Refining a minibinder against ribonuclease H

Ribonuclease H is an enzyme that cuts the RNA strand of RNA–DNA hybrids. The site addressed here spans an acidic pocket, neighbouring loops and helices, and an exposed strand edge. The binder has 63 residues, with an extended loop leading into two helices.

Target sequence: MTEIVEIFTDGACRGNPGPGGWGALLCYQGREKTLSGAESKTTNNRMELMAAIRALETLKRPCRVHLTTDSQYLRQGITCWLSNWKRRGWKTANRQPVKNIDLWQRLDQVAAQHRIEWFWVRGHEGHPGNERADALARSAITNGEEK

Starting binder: QSGESAEVEPIKGGMSKRESARSLIESIRERLVQLARTTSPEDRRHIRNKIESLIENLEMVLQ

This is the structural model for those sequences.
């Protein structure tokens, strides 16, 4: 029986740029694990990437993963940008450095360790896993400061 | 009915620039509708930040 790790990720910011947070929910064999973190000066796009990166990095062995996000940034990167960037040596068509290249390279490396199927969901439509990841991300901005 | 289930879509490769732009514009429209229905100042701020990111992404695609 091949078992799948279900992952739900989201990012949030109070300013863009500004204080931001990321959240992830991992579900495996009826058990849940949550991850979250905050940064004082970041962007929404960076937090969306960070959530996926940190969720995948916490996996201690190669896994089959279903990862769901409401991030168009992540979706667009996976569907079109990443392959082109890798082929072009991580430069845009105008030969400028890829924005957020540090996180995109990190995501590419960790994603290669697993068998990932990526899923997209509209964030305003009440998907339970997405809503929990959103709550984790937003709470990290406020609660992380108190701990 | 929206609070009980949401459509989940497999992410597949091969989006053209035009398809990417159309998808981003649709997401912006959906977030604007969400914003119009949201009264909490904190929630409105988070929605606005997501819209700003979508606009930045669209600008990148259109270059």
């Amino acid at each position: 029986m091949t078992e799948i790790v279900e992952i739900f990720t989201d990012g949030a910011c109070r300013g863009n740029p500004g204080p931001g947070g990321w959240g992830a929910l991992l579900c495996y064999q009826g058990r849940e694990k949550t991850l979250s973190g905050a940064e004082s000066k970041t962007t929404n796009n960076r937090m969306e990437l960070m959530a996926a990166i940190r969720a995948l990095e916490t996996l201690k062995r190669p896994c089959r993963v279903h990862l769901t996000t409401d991030s168009q940034y992540l979706r667009q990167g996976i569907t079109c940008w990443l392959s082109n960037w890798k082929r072009r040596g991580w430069k845009t068509a105008n030969r400028q450095p890829v924005k957020n290249i540090d996180l995109w390279q990190r995501l590419d490396q960790v994603a290669a360790q697993h068998r990932i199927e990526w899923f997209w969901v509209r964030g305003h439509e009440g998907h339970p896993g997405n809503e929990r990841a959103d709550a984790l991300a937003r709470s990290a901005i406020t609660n992380g400061e108190e701990k | 009915q929206s609070g009980e289930s949401a459509e989940v879509e497999p992410i597949k490769g091969g989006m053209s620039k035009r398809e990417s732009a159309r998808s981003l514009i649709e997401s912006i429209r959906e977030r604007l509708v969400q914003l119009a229905r949201t009264t909490s100042p904190e929630d409105r701020r988070h929605i606005r930040n997501k819209i700003e990111s979508l606009i930045e992404n669209l600008e990148m695609v259109l270059q």

Nothing here is measured: every structure is modelled, and every effect on binding is a computational judgement of the modelled interface.

Trial 1 changes the binder's serine 2 to valine, isoleucine 11 to lysine and arginine 45 to tryptophan. Predicted affinity falls. Ile11 packs against the target's Arg75, Ile78 and Trp118 to Trp120, with a backbone hydrogen bond to Trp118, whereas lysine makes no lasting contact. Losing this hydrophobic anchor is the likeliest cause, since position 2 stays unengaged and position 45 still meets the target's Arg14.

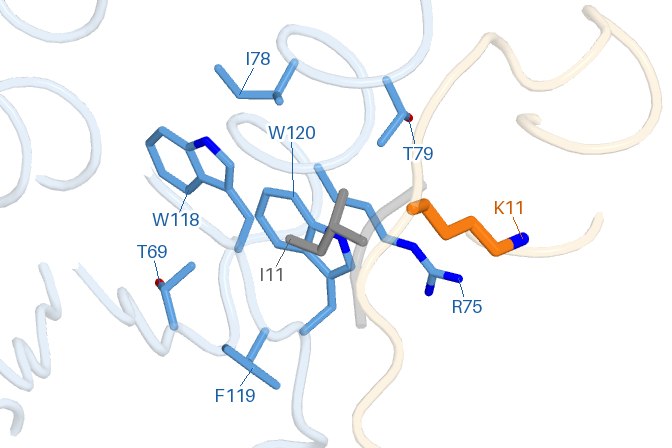
Isoleucine 11 to lysine near the target's Arg75, Ile78 and Trp118 to Trp120, with the old side chain gray, the new one orange and target residues blue. Only one of the repeated predictions is pictured each time, with dashes for its possible hydrogen bonds; the text follows the consensus of the predictions, so the two can differ.

Trial 2 takes lysine 12 to histidine, leucine 24 to tyrosine and glutamine 34 to tyrosine. The modelled interaction gets weaker. Tyr34 adds a hydrogen bond to the target's His124, but the binder's Ser23 loses hydrogen bonds to the target's Gln72 and Arg75. The bulkier Tyr24 next door may be responsible.

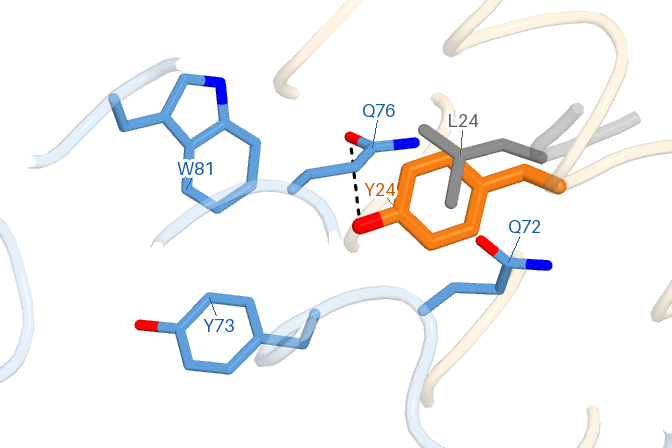
Leucine 24 to tyrosine beside the target's Gln72 and Gln76.

Trial 3 changes alanine 6 to isoleucine, and predicted affinity holds steady. The larger loop side chain reaches the target's Gly126 and His127, while the binder's first helix loses some packing on the target's Gln72 and Gln76. The starting design remains the current lead.

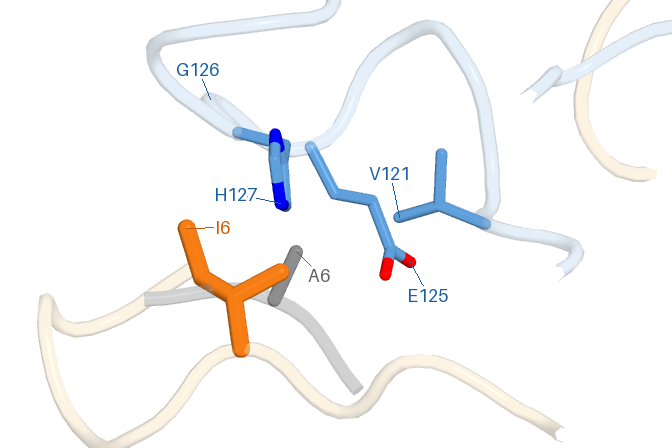
Alanine 6 to isoleucine near the target's Gly126 and His127.

Trial 4 combines glutamate 30 to serine, glutamate 56 to glutamine and valine 61 to phenylalanine. Predicted affinity decreases. Ser30 hydrogen bonds to the target's His124 but gives up glutamate's salt bridge with Arg122. That loss may outweigh the packing Phe61 adds on the target's Gln76.

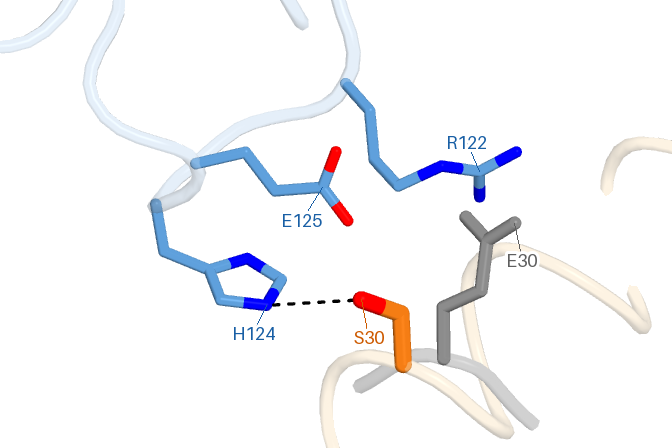
Glutamate 30 to serine beside the target's Arg122 and His124.

In trial 5, valine 8 goes to leucine, glutamate 30 to phenylalanine and serine 53 to arginine. Predicted affinity falls sharply, and the binder cannot be placed reliably. Phenylalanine cannot form the salt bridge to the target's Arg122, and arginine may be too large where Ser53 hydrogen bonded to the target's Asn16.

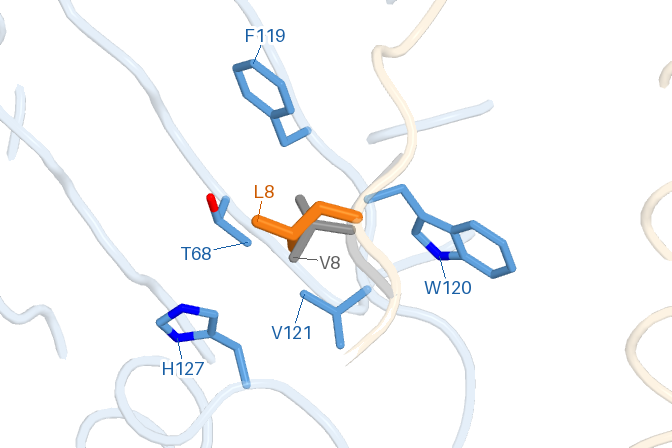
Valine 8 to leucine near the target's Phe119 and Val121.

Trial 6 changes lysine 12 to arginine, methionine 15 to glutamine and lysine 50 to threonine. The modelled interaction gets much weaker, leaving the binding position uncertain. Lys12 and Met15 only graze the target, but Lys50 forms salt bridges with its Asp10, Glu48 and Asp70. Short, neutral threonine probably leaves that acidic pocket without a partner.

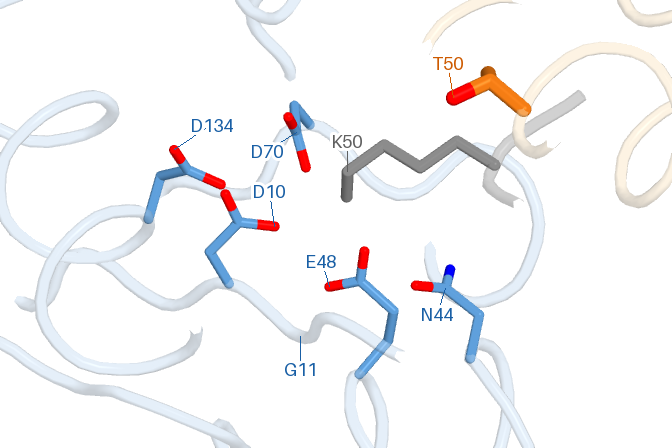
Lysine 50 to threonine at the target's Asp10, Glu48 and Asp70.

Trial 7 changes glutamate 9 to aspartate. Predicted affinity rises, and this becomes the current lead. The shorter side chain loses a salt bridge to the target's Arg75 and packing on Trp120, though the backbone hydrogen bond to Trp120 stays. The binder's Ile11 now packs on the target's Thr79, and its Met15 and Ser20 gain contacts with the target's Gln76, so the loop may simply settle better.

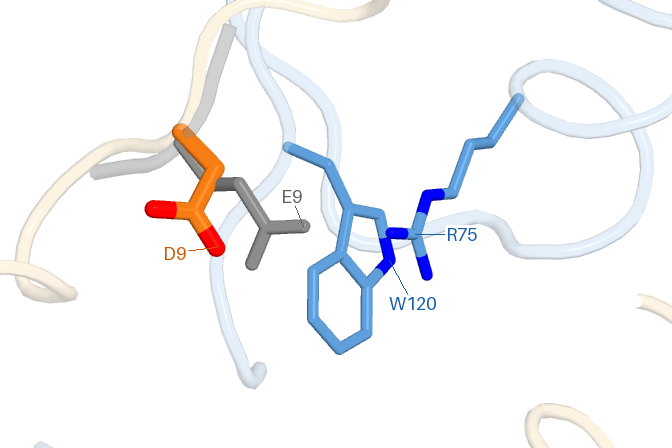
Glutamate 9 to aspartate beside the target's Arg75 and Trp120.

Trial 8 brings lysine 12 to proline, histidine 46 to serine and serine 53 to aspartate. Predicted affinity decreases steeply, with no dependable model of the complex. His46 had hydrogen bonded to the target's Cys13 backbone and Arg138, a span serine is unlikely to cover. Proline could also distort the binder's loop.

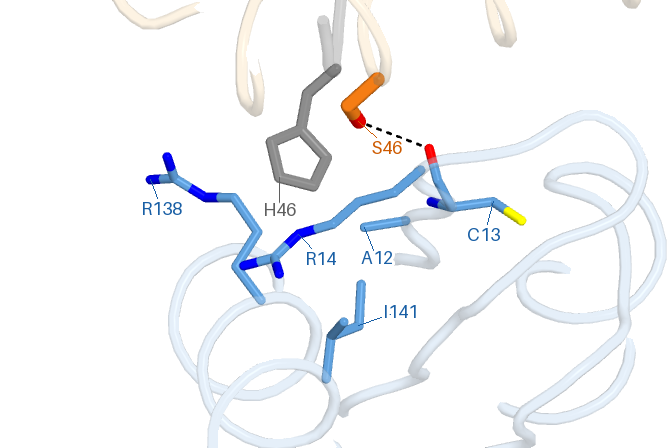
Histidine 46 to serine near the target's Cys13 and Arg138.

Trial 9 changes aspartate 9 to leucine, glutamate 42 to glutamine and glutamate 52 to arginine. The modelled interaction gets far weaker. The new side chains pack on the target's Trp120, Arg14 and Asn16 respectively, but the binder's Met15, Ser20 and Leu24 lose contacts with the target's Gln76. Removing acids and adding arginine may also suit this arginine-rich surface poorly.

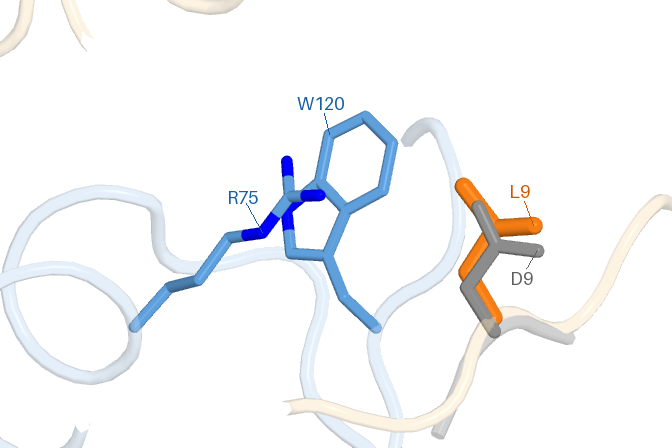
Aspartate 9 to leucine beside the target's Arg75 and Trp120.

Trial 10 takes isoleucine 11 to leucine, lysine 50 to tyrosine and glutamate 52 to aspartate. Predicted affinity falls a long way, and no trustworthy arrangement emerges. Tyrosine cannot replace lysine's salt bridges to the target's Asp10 and Glu48, although the reshaped anchor at position 11 may contribute too.

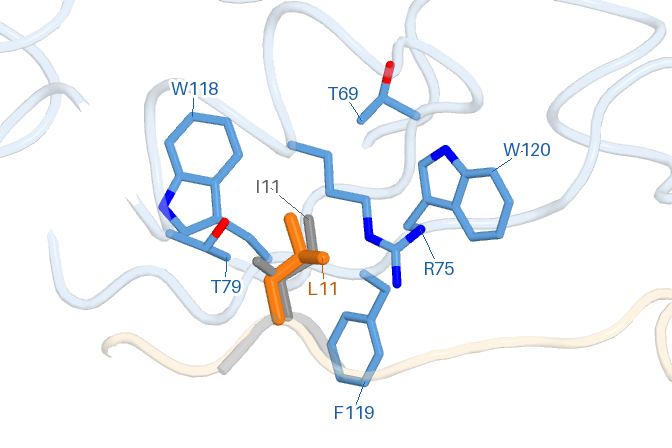
Isoleucine 11 to leucine near the target's Arg75, Thr79 and Trp118 to Trp120.

Trial 11 changes leucine 24 to arginine, and the modelled interaction gets much weaker. Leucine packs on the target's Gln72 and Gln76. Arginine trades the Gln76 packing for a hydrogen bond, and the binder's Met15 comes away from the target's Gln76 and Cys80. A long, charged side chain seems to disturb this patch.

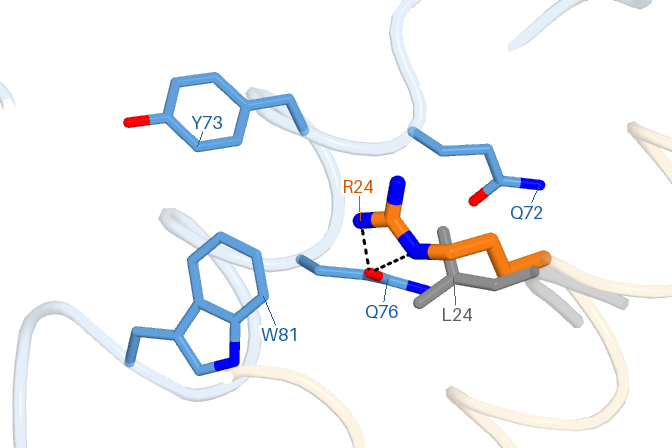
Leucine 24 to arginine beside the target's Gln72 and Gln76.

Trial 12 combines serine 27 to alanine, glutamate 42 to aspartate and histidine 46 to asparagine. Predicted affinity decreases greatly. Ala27 loses serine's hydrogen bond to the target's Gln72, and Asn46 only brushes the target's Cys13 and Arg138, where histidine hydrogen bonded. Either loss could matter.

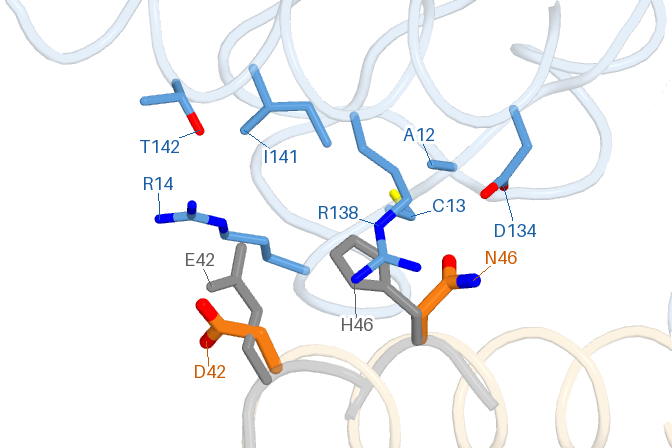
Histidine 46 to asparagine and glutamate 42 to aspartate near the target's Cys13, Arg14 and Arg138.

Trial 13 changes glutamate 4 to arginine, asparagine 49 to alanine and glutamate 52 to serine. Predicted affinity increases, and all are carried into the current lead. Arg4 makes no stable contact. Ala49 gives up a hydrogen bond to the target's Cys13 backbone but packs on Cys13 and Gly15, while Ser52 hydrogen bonds to the target's Asn16, which glutamate hardly reached. The binder's Glu42 gains a salt bridge with the target's Arg14, and its Ser53 switches from the target's Asn16 to Asn44. Smaller side chains may seat the second helix better, though no substitution can be credited alone.

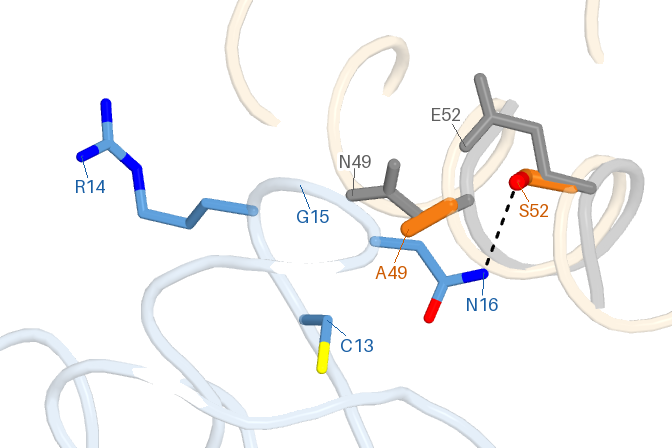
Asparagine 49 to alanine and glutamate 52 to serine along the target's Cys13 to Asn16.

Trial 14 changes valine 8 to leucine. Predicted affinity is essentially unchanged, and the current lead stays. Leucine keeps the packing on the target's Phe119 but not Val121. This tolerance suggests that the other substitutions drove the drop in trial 5.

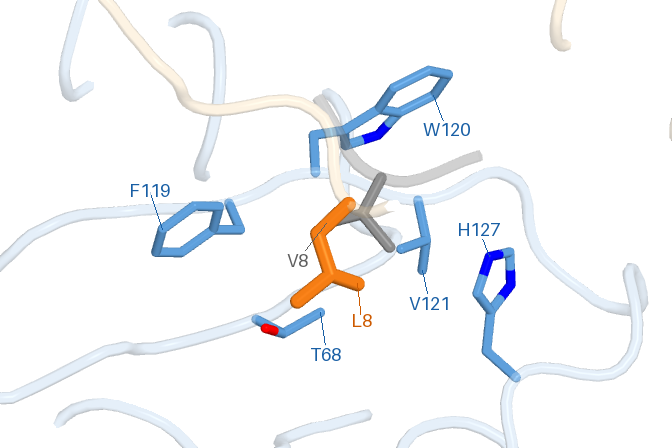
Valine 8 to leucine beside the target's Phe119 and Val121.

Trial 15 takes aspartate 9 to valine, leucine 24 to isoleucine and serine 53 to alanine. The modelled interaction stays about as strong, so none is kept. Val9 retains the backbone hydrogen bond to the target's Trp120, Ile24 packs much as leucine does, and Ala53 rests on the target's Asn44 without hydrogen bonding. Position 9 apparently need not be acidic.

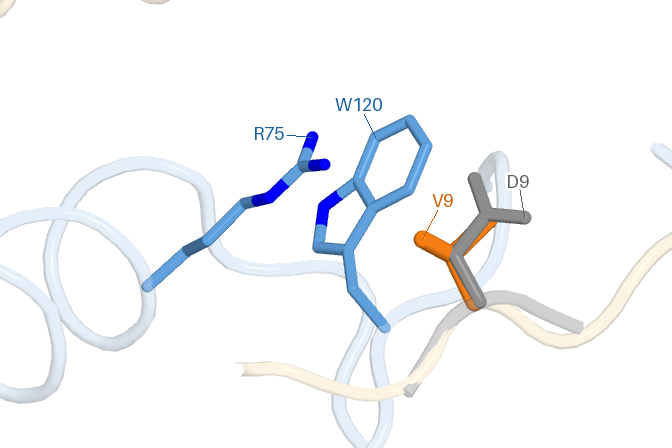
Aspartate 9 to valine beside the target's Arg75 and Trp120.

Trial 16 changes asparagine 57 to aspartate, and predicted affinity stays level. The similarly shaped side chain still hydrogen bonds to the target's Asn45 and packs on Tyr73, so the charge seems to matter little. The current lead stands.

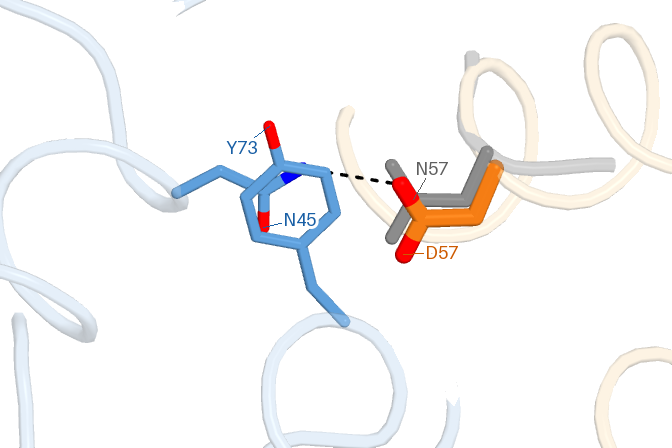
Asparagine 57 to aspartate beside the target's Asn45 and Tyr73.

The best design is the one from trial 13, carrying glutamate 4 to arginine, glutamate 9 to aspartate, asparagine 49 to alanine and glutamate 52 to serine. Its interface is confidently modelled, and its predicted affinity is far above the starting binder's.

Final binder: QSGRSAEVDPIKGGMSKRESARSLIESIRERLVQLARTTSPEDRRHIRAKISSLIENLEMVLQ

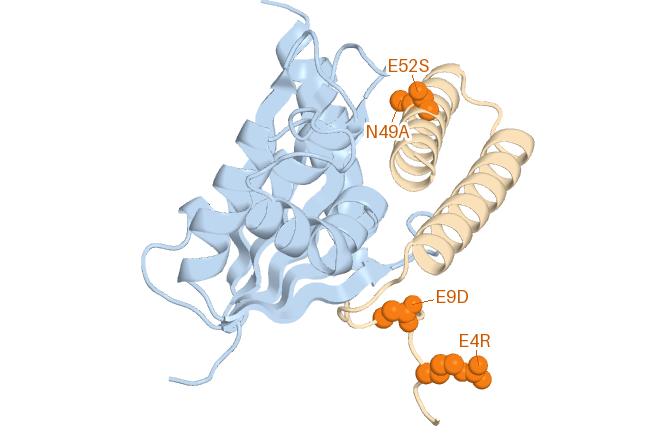
The whole final complex, with the target pale blue, the binder pale orange and side chains that differ from the start as orange spheres.

Against this target, the predictions favor a binder loop that pairs with the target's strand at Trp118 and Trp120, anchored by Ile11 and with aspartate rather than glutamate at position 9. On the first helix, they favor a medium-sized aliphatic residue at 24, serines hydrogen bonding to the target's Gln72, and Glu30 facing the target's Arg122. On the second, they favor Lys50 in the acidic pocket, His46 between the target's Cys13 and Arg138, and small side chains at 49, 52 and 53.

The clearest substitution to avoid is arginine at 24. Designs that put a charge at 11, or replace Glu30, His46 or Lys50, also lose predicted affinity, though that evidence comes from combined substitutions. Extra contacts alone are no assurance of a stronger modelled interaction.